# Mutations in a minibinder against a Nitrospirota peroxiredoxin

The target was a peroxiredoxin from Nitrospirota.

Target sequence: MSTTSKFVIFAHNATYDKLHQVATLGMTAAAMGKDVIIVLLFWTIKKLAEGKIDQIDFPPEYAESAEEVTRLLKEKKVPKISEMFQDAKHVGKLRLIACSAGLEYMGVDAGAVERSVDEVLGLPAILSLTTDAETKLFI

Starting binder sequence: DEEQLKKALEVLRKRKSEIYAQAIIAFAMSIRGNKRILKEIIKELKKNGYDENAKFVEKIIKQ

In silico complex, binder last:
């Protein structure tokens, strides 16, 4: 009998560098057979709702490197964030869950978010789902 | 878990990105007792131009 371990990422920061780490860690964990749960909070919900999840942006403190890194990402054929999420779902188990409070606070089109994620849950349901996870990361 | 490997190889071929070769290494580490599948992984990584990733899997077999 095998038990699938939960690998949870709470994804708050929506700059590309953070989302790249969320997607890369999620893909790797899915390939290792983990039940990957990505909880979108606050800024990631806003970026998703605006249709900008794949936008390559960086924090202001890294602005000097942004053009060079963007060129290297294209040269190295690094997949889009949305593609990495879909590929991870194909390879293994990965769910995107949007926090319903984020929909309310960010003034976004709830329908756009609902069509782009696997579930919309409130915090009590999210905490219940994620409490027993073997791994919990905040990014 | 050969179905998972098949899916990961499909993604690697489609996207042609080392990120998916690294995901295949993660899969290989999870099955390090299965030499038959590990040898298949090595063959497929080399076939797709990921010789350095394949060398990593070869080290897993040699343990």
């Amino acid at each position: 009998m095998s038990t699938t371990s939960k690998f949870v990422i709470f994804a708050h920061n929506a700059t590309y560098d953070k989302l790249h780490q969320v997607a890369t860690l999620g893909m790797t964990a899915a390939a290792m057979g983990k039940d990957v749960i990505i909880v979108l909070l606050f800024w990631t919900i806003k970026k998703l709702a605006e249709g900008k999840i794949d936008q390559i942006d960086f924090p202001p403190e890294y602005a000097e490197s942004a053009e060079e890194v963007t060129r290297l990402l294209k040269e190295k054929k690094v997949p889009k964030i949305s593609e990495m999420f879909q590929d991870a779902k194909h390879v293994g188990k990965l769910r995107l869950i949007a926090c319903s409070a984020g929909l309310e606070y960010m003034g976004v089109d709830a329908g756009a978010v609902e069509r782009s994620v696997d579930e919309v849950l409130g915090l009590p349901a999210i905490l219940s789902l994620t409490t027993d996870a073997e791994t919990k990361l905040f990014i | 878990d050969e179905e998972q490997l098949k899916k990961a190889l499909e993604v690697l071929r489609k996207r042609k990105s080392e990120i998916y070769a690294q995901a295949i290494i993660a899969f290989a580490m999870s099955i390090r007792g299965n030499k038959r599948i590990l040898k298949e992984i090595i063959k497929e990584l080399k076939k797709n131009g990921y010789d350095e990733n394949a060398k990593f899997v070869e080290k897993i077999i040699k343990q």

All structures and binding effects described here were computed rather than measured.

## E to K at position 10

The first candidate changed E to K at position 10, and predicted affinity was lower. In the binder's first helix, E10 had hydrogen-bonded to target H90. Lysine reversed the charge and could not accept such a bond, but no reliable pose emerged to show whether that mattered. The starting design remained the baseline.

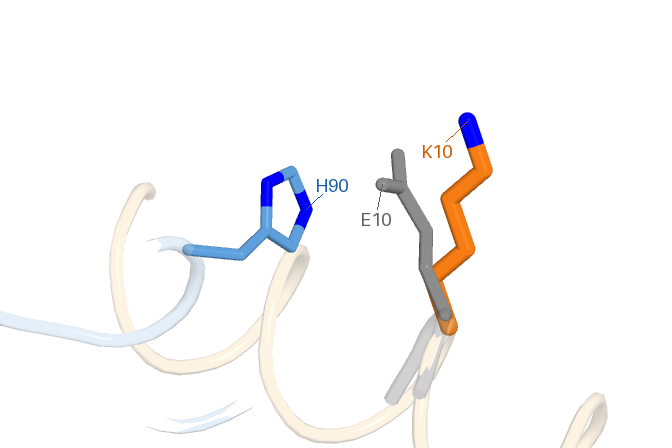
E to K at position 10 beside target H90, with the old side chain gray, the new one orange and the target blue. The close-ups each come from a single predicted structure, whose polar contacts are dashed; the text follows the consensus of the predictions, so the two can differ.

## K to Q at position 16 and S to W at position 17

Changing K to Q at position 16 and S to W at position 17 brought a large predicted loss. In the binder's loop, K16 had grazed target K77 and S17 had rested against target P79. Tryptophan may have been too bulky there, but the candidate's placement was uncertain and neither mutation was tested alone. Both were dropped.

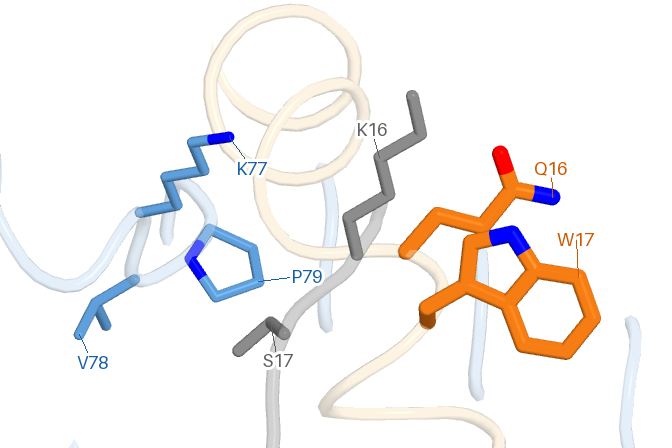
K to Q at position 16 and S to W at position 17, overlaid on the earlier pose near target K77, V78 and P79.

## F to I at position 27

With F to I at position 27, predicted affinity was essentially unchanged. In the binder's second helix, isoleucine sat against target A31, which phenylalanine had only brushed. Meanwhile, binder A26 shifted from target M32 to A31. These nonpolar contacts apparently balanced out, and the baseline kept F27.

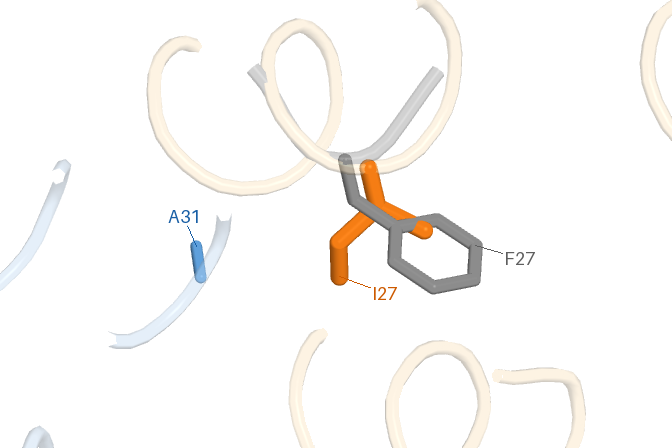
F to I at position 27 beside target A31.

## E to L at position 10

Predicted affinity was much lower after E to L at position 10. Leucine had no polar group to sustain the hydrogen bond to target H90, but the complex could not be modelled with confidence, leaving the size of the loss unexplained. E10 stayed.

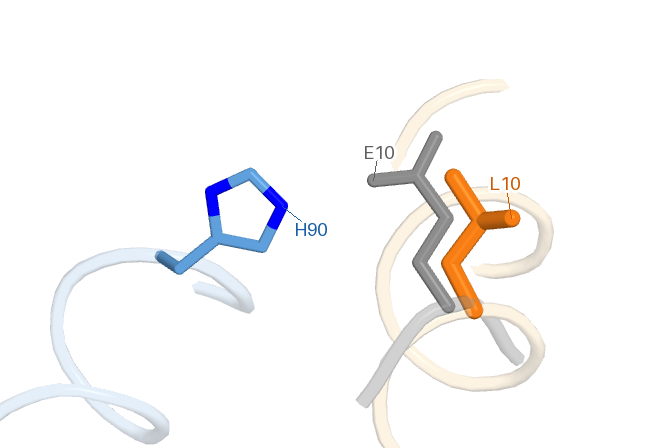
E to L at position 10 beside target H90.

## F to V at position 27

The mutation F to V at position 27 gave a predicted loss. Like phenylalanine, valine made only marginal contact with target A31, so the contacts did not explain the result. Since isoleucine had been tolerated, valine may have been too small to support the local packing. It was not kept.

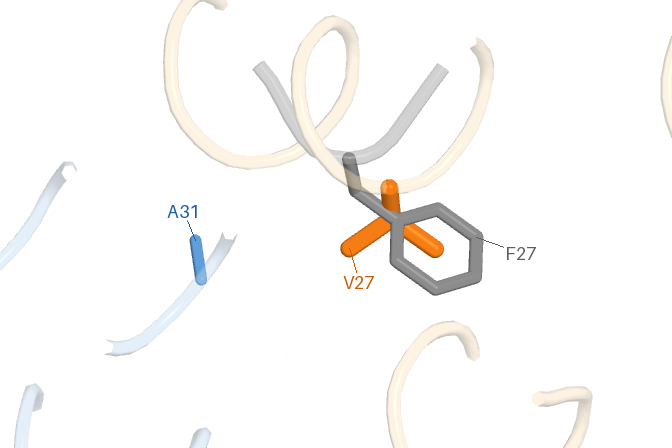
F to V at position 27 beside target A31.

## S to V at position 30 and I to V at position 31

Together, S to V at position 30 and I to V at position 31 produced a predicted gain. Both lay in the binder's second helix. S30 had scarcely reached target M32, whereas V30 nestled against it, a plausible match between nonpolar side chains. Binder position 31 had no persistent target contact before or after. The contacts pointed toward V30, although the mutations were not separated. Both entered the baseline.

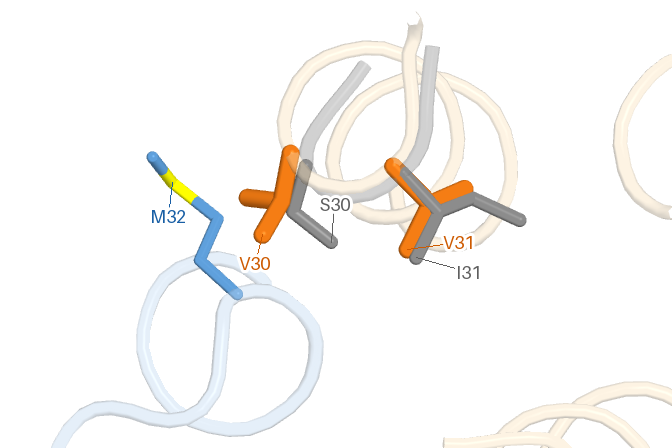
S to V at position 30 and I to V at position 31, with target M32.

## R to H at position 15 and A to G at position 26

This candidate combined R to H at position 15 with A to G at position 26, and predicted affinity was far lower. From the first helix, R15 had lain against target E83 and D87 and formed salt bridges with them. The shorter, largely neutral histidine offered only a hydrogen bond to D87. In the second helix, glycine lost most of alanine's contact with target M32.

Binder Q4 gained a hydrogen bond to the backbone of target A31, evidently without compensating. Either mutation could have contributed to the loss, and neither was retained.

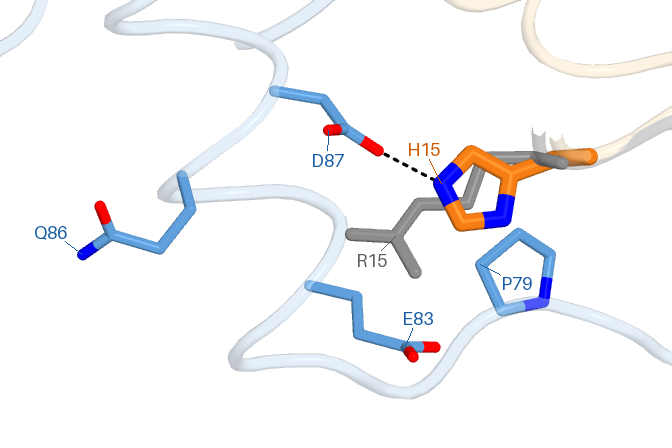
R to H at position 15 near target P79, E83, Q86 and D87.

## I to W at position 19 and Y to K at position 20

A large predicted loss followed I to W at position 19 and Y to K at position 20. Early in the second helix, I19 had touched target M84, while Y20 had fitted against target M27, P79 and D87 and hydrogen-bonded to D87. No dependable binding arrangement was found for the candidate. Crowding by tryptophan and removal of the tyrosine ring were both possible causes, and the baseline stood.

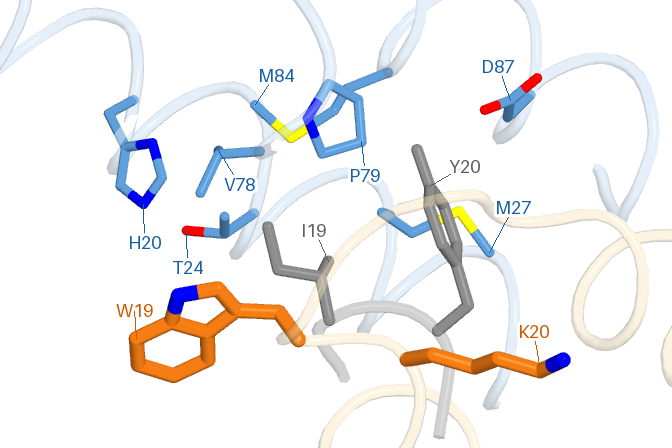
I to W at position 19 and Y to K at position 20, overlaid on the earlier pose near target H20, T24, M27, V78, P79, M84 and D87.

## Y to W at position 20

For Y to W at position 20, predicted affinity was lower. Tryptophan still met target M27 and D87 and reached A88 and V91, but gave up P79 and the hydrogen bond to D87. Binder I19 moved from target M84 to M27 and V78, binder A23 lost target M27, and binder K7 gained target V91. The larger ring seemed to rearrange the interface without replacing what tyrosine had supplied, so Y20 stayed.

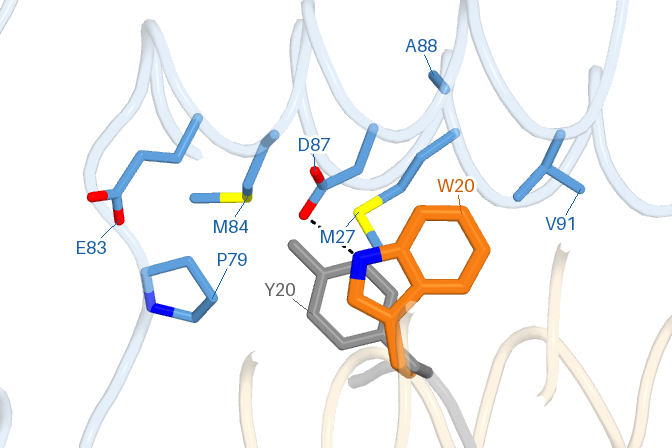
Y to W at position 20 among target M27, P79, E83, M84, D87, A88 and V91.

## R to H at position 15

On its own, R to H at position 15 caused a large predicted loss. The candidate had no well-defined pose, but it showed that this mutation was damaging even with binder A26 intact. Histidine probably lacked the reach and charge to pair with target E83 and D87. The baseline kept arginine.

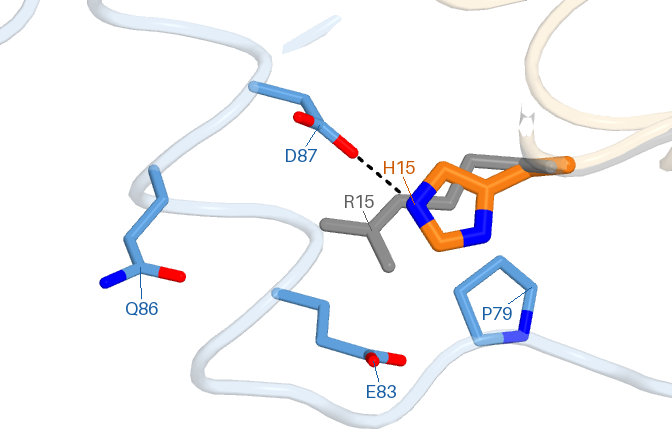
R to H at position 15, with target P79, E83, Q86 and D87.

## Q to R at position 4

Predicted affinity was higher with Q to R at position 4. Near the start of the first helix, glutamine had hydrogen-bonded to the backbone of target A30 and V91 and leaned on V91. Arginine bonded instead to the backbone of target A31 and lay against A31, G33 and V91. Binder K7 also gained contact with target V91. The longer side chain may have covered this patch more fully, and R4 joined the baseline.

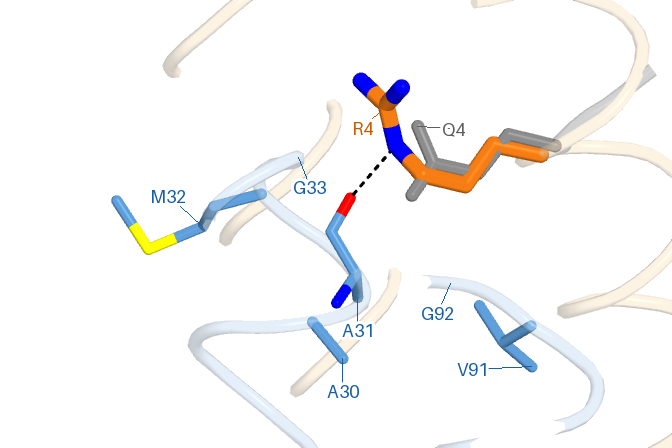
Q to R at position 4 near target A30, A31, M32, G33, V91 and G92.

## V to A at position 11 and R to W at position 15

Pairing V to A at position 11 with R to W at position 15 left predicted affinity much lower. In the first helix, V11 had sat against target D87 and V91, beside the salt bridges of R15. Alanine offered less surface and tryptophan no charge, though the modelled placement was too uncertain to reveal their contacts. The share due to each was unknown, and both were discarded.

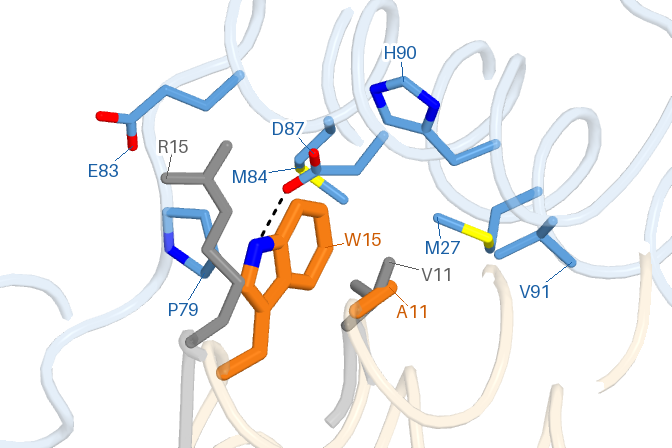
V to A at position 11 and R to W at position 15 near target M27, P79, E83, M84, D87, H90 and V91.

## E to Y at position 10

The mutation E to Y at position 10 made no appreciable difference to predicted affinity. Tyrosine only skimmed target H90, and glutamate's hydrogen bond was gone. That bond therefore appeared dispensable, at least in this baseline, and its absence alone could not explain the predicted losses with lysine and leucine. E10 was retained.

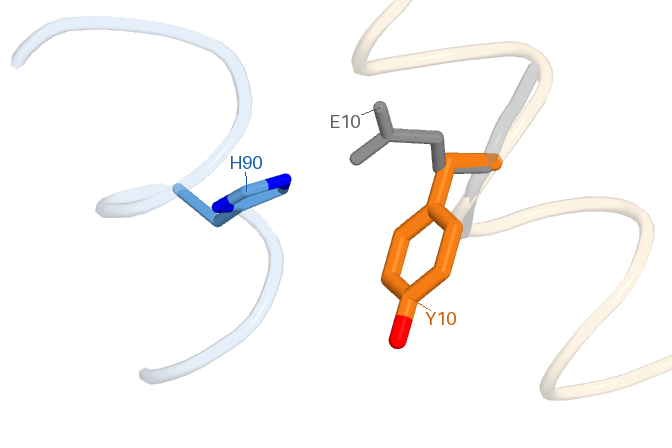
E to Y at position 10 beside target H90.

## V to N at position 11 and R to F at position 15

Changing V to N at position 11 and R to F at position 15 gave a large predicted loss. Asparagine put a polar group where valine had met target D87 and V91, and phenylalanine could form no salt bridge with target E83 or D87. The candidate could not be positioned reliably. Removal of arginine was a likely contributor, while the effect of N11 remained unresolved. Neither mutation was carried forward.

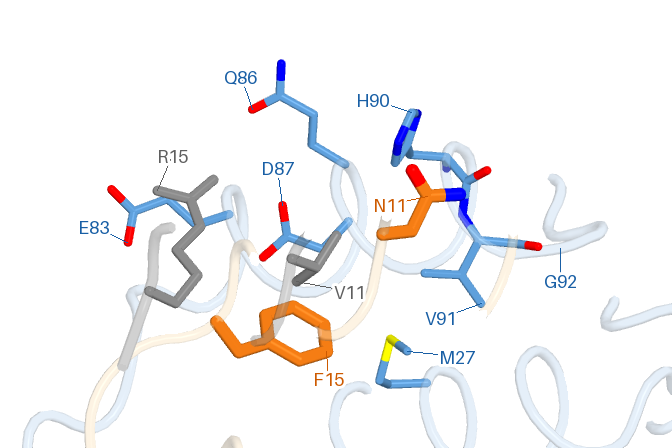
V to N at position 11 and R to F at position 15, overlaid on the earlier pose near target M27, E83, Q86, D87, H90, V91 and G92.

## A to L at position 8

A predicted gain came from A to L at position 8. From the first helix, alanine had reached only target V91, whereas leucine spanned A31 and V91. Binder R4 lost its hydrogen bond to the backbone of target A31 and its contact with G33. Better filling of the nonpolar patch seemed to outweigh those losses, and L8 became part of the baseline.

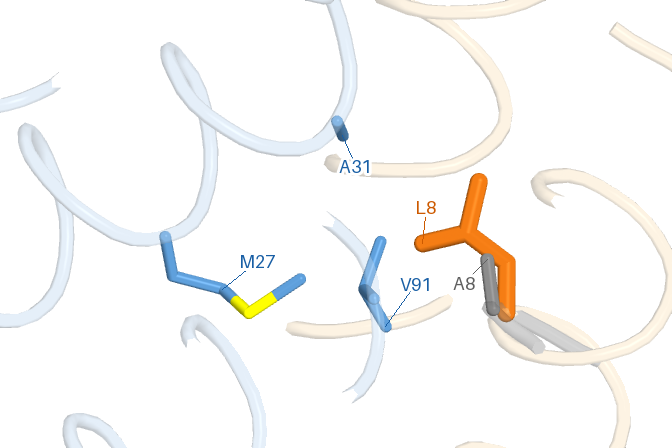
A to L at position 8 near target M27, A31 and V91.

## V to A at position 31

Predicted affinity held level after V to A at position 31. Neither binder side chain engaged the target consistently. Binder R4 recovered its hydrogen bond to the backbone of target A31 and its contact with G33, with no evident benefit. The baseline kept V31.

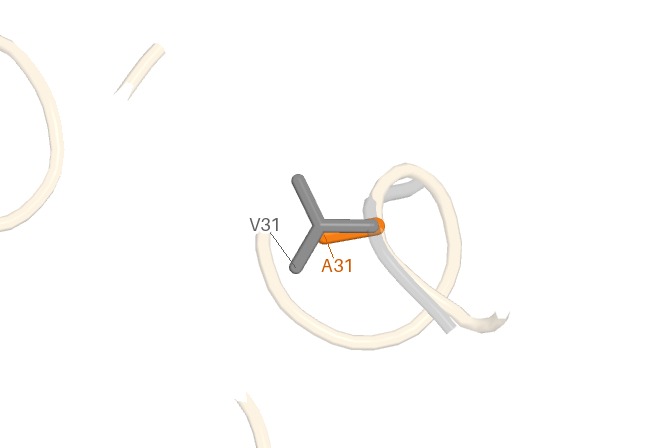
V to A at position 31, with no target residue near enough to be drawn.

## R to E at position 15

With R to E at position 15, predicted affinity was far lower. Arginine's salt bridges with target E83 and D87 gave way to a negative charge close to those same acids. Lost attraction and added repulsion probably both contributed, in keeping with the predicted losses whenever this arginine was replaced. R15 stayed.

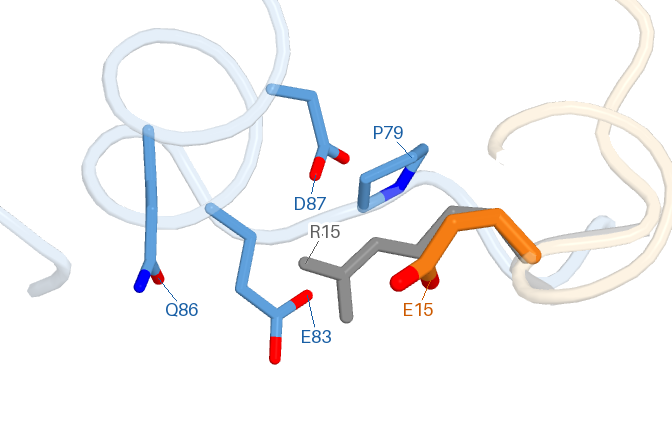
R to E at position 15 near target P79, E83, Q86 and D87.

## Y to Q at position 20

The mutation Y to Q at position 20 resulted in a predicted loss. Glutamine preserved the hydrogen bond to target D87 but not the ring's packing against M27, P79 and D87. Binder R15 gained contact with target P79 and D87, and binder R4 traded packing against target V91 for a hydrogen bond to its backbone. Tryptophan had offered a ring without the D87 bond, and glutamine the bond without a ring, suggesting that the site preferred both. Y20 was kept.

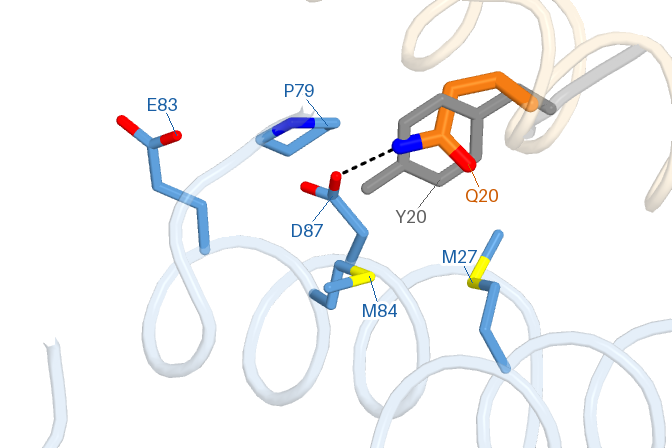
Y to Q at position 20 near target M27, P79, E83, M84 and D87.

## The final design and the target's preferences

The best design carried Q to R at position 4, A to L at position 8, S to V at position 30 and I to V at position 31. Its predicted affinity was much higher than that of the starting design, and its interface was modelled with confidence.

Final binder sequence: DEERLKKLLEVLRKRKSEIYAQAIIAFAMVVRGNKRILKEIIKELKKNGYDENAKFVEKIIKQ

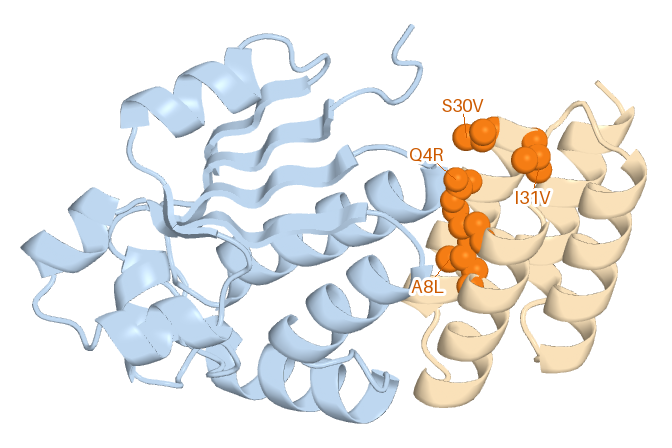
The final complex, with the target pale blue, the binder pale orange and the side chains that differ from the start as orange spheres.

The predictions favored a long, positively charged side chain at binder position 15, facing target E83 and D87. At position 20 they favored tyrosine, which combined packing against target M27 and P79 with a hydrogen bond to D87. The predicted gains came around the target's nonpolar surface, with arginine at position 4 and leucine at position 8 covering A31 and V91. Valine at position 30 met target M32, though its predicted benefit was seen only together with binder V31.

Supporting contacts came from binder K7 at target H90 and V91, V11 at D87, S17 at P79, I19 at T24 and M84, and A26 at M32. Their individual importance was not established. Position 10 tolerated glutamate or tyrosine, position 27 phenylalanine or isoleucine, and position 31 valine or alanine.

The predictions argued most strongly against replacing binder R15 with a neutral or acidic residue, against leucine at position 10, and against the paired mutations tried at positions 16 and 17 or 19 and 20. They also disfavored lysine at position 10, valine at position 27, and replacements for Y20 that supplied only its aromatic surface or only its hydrogen bond.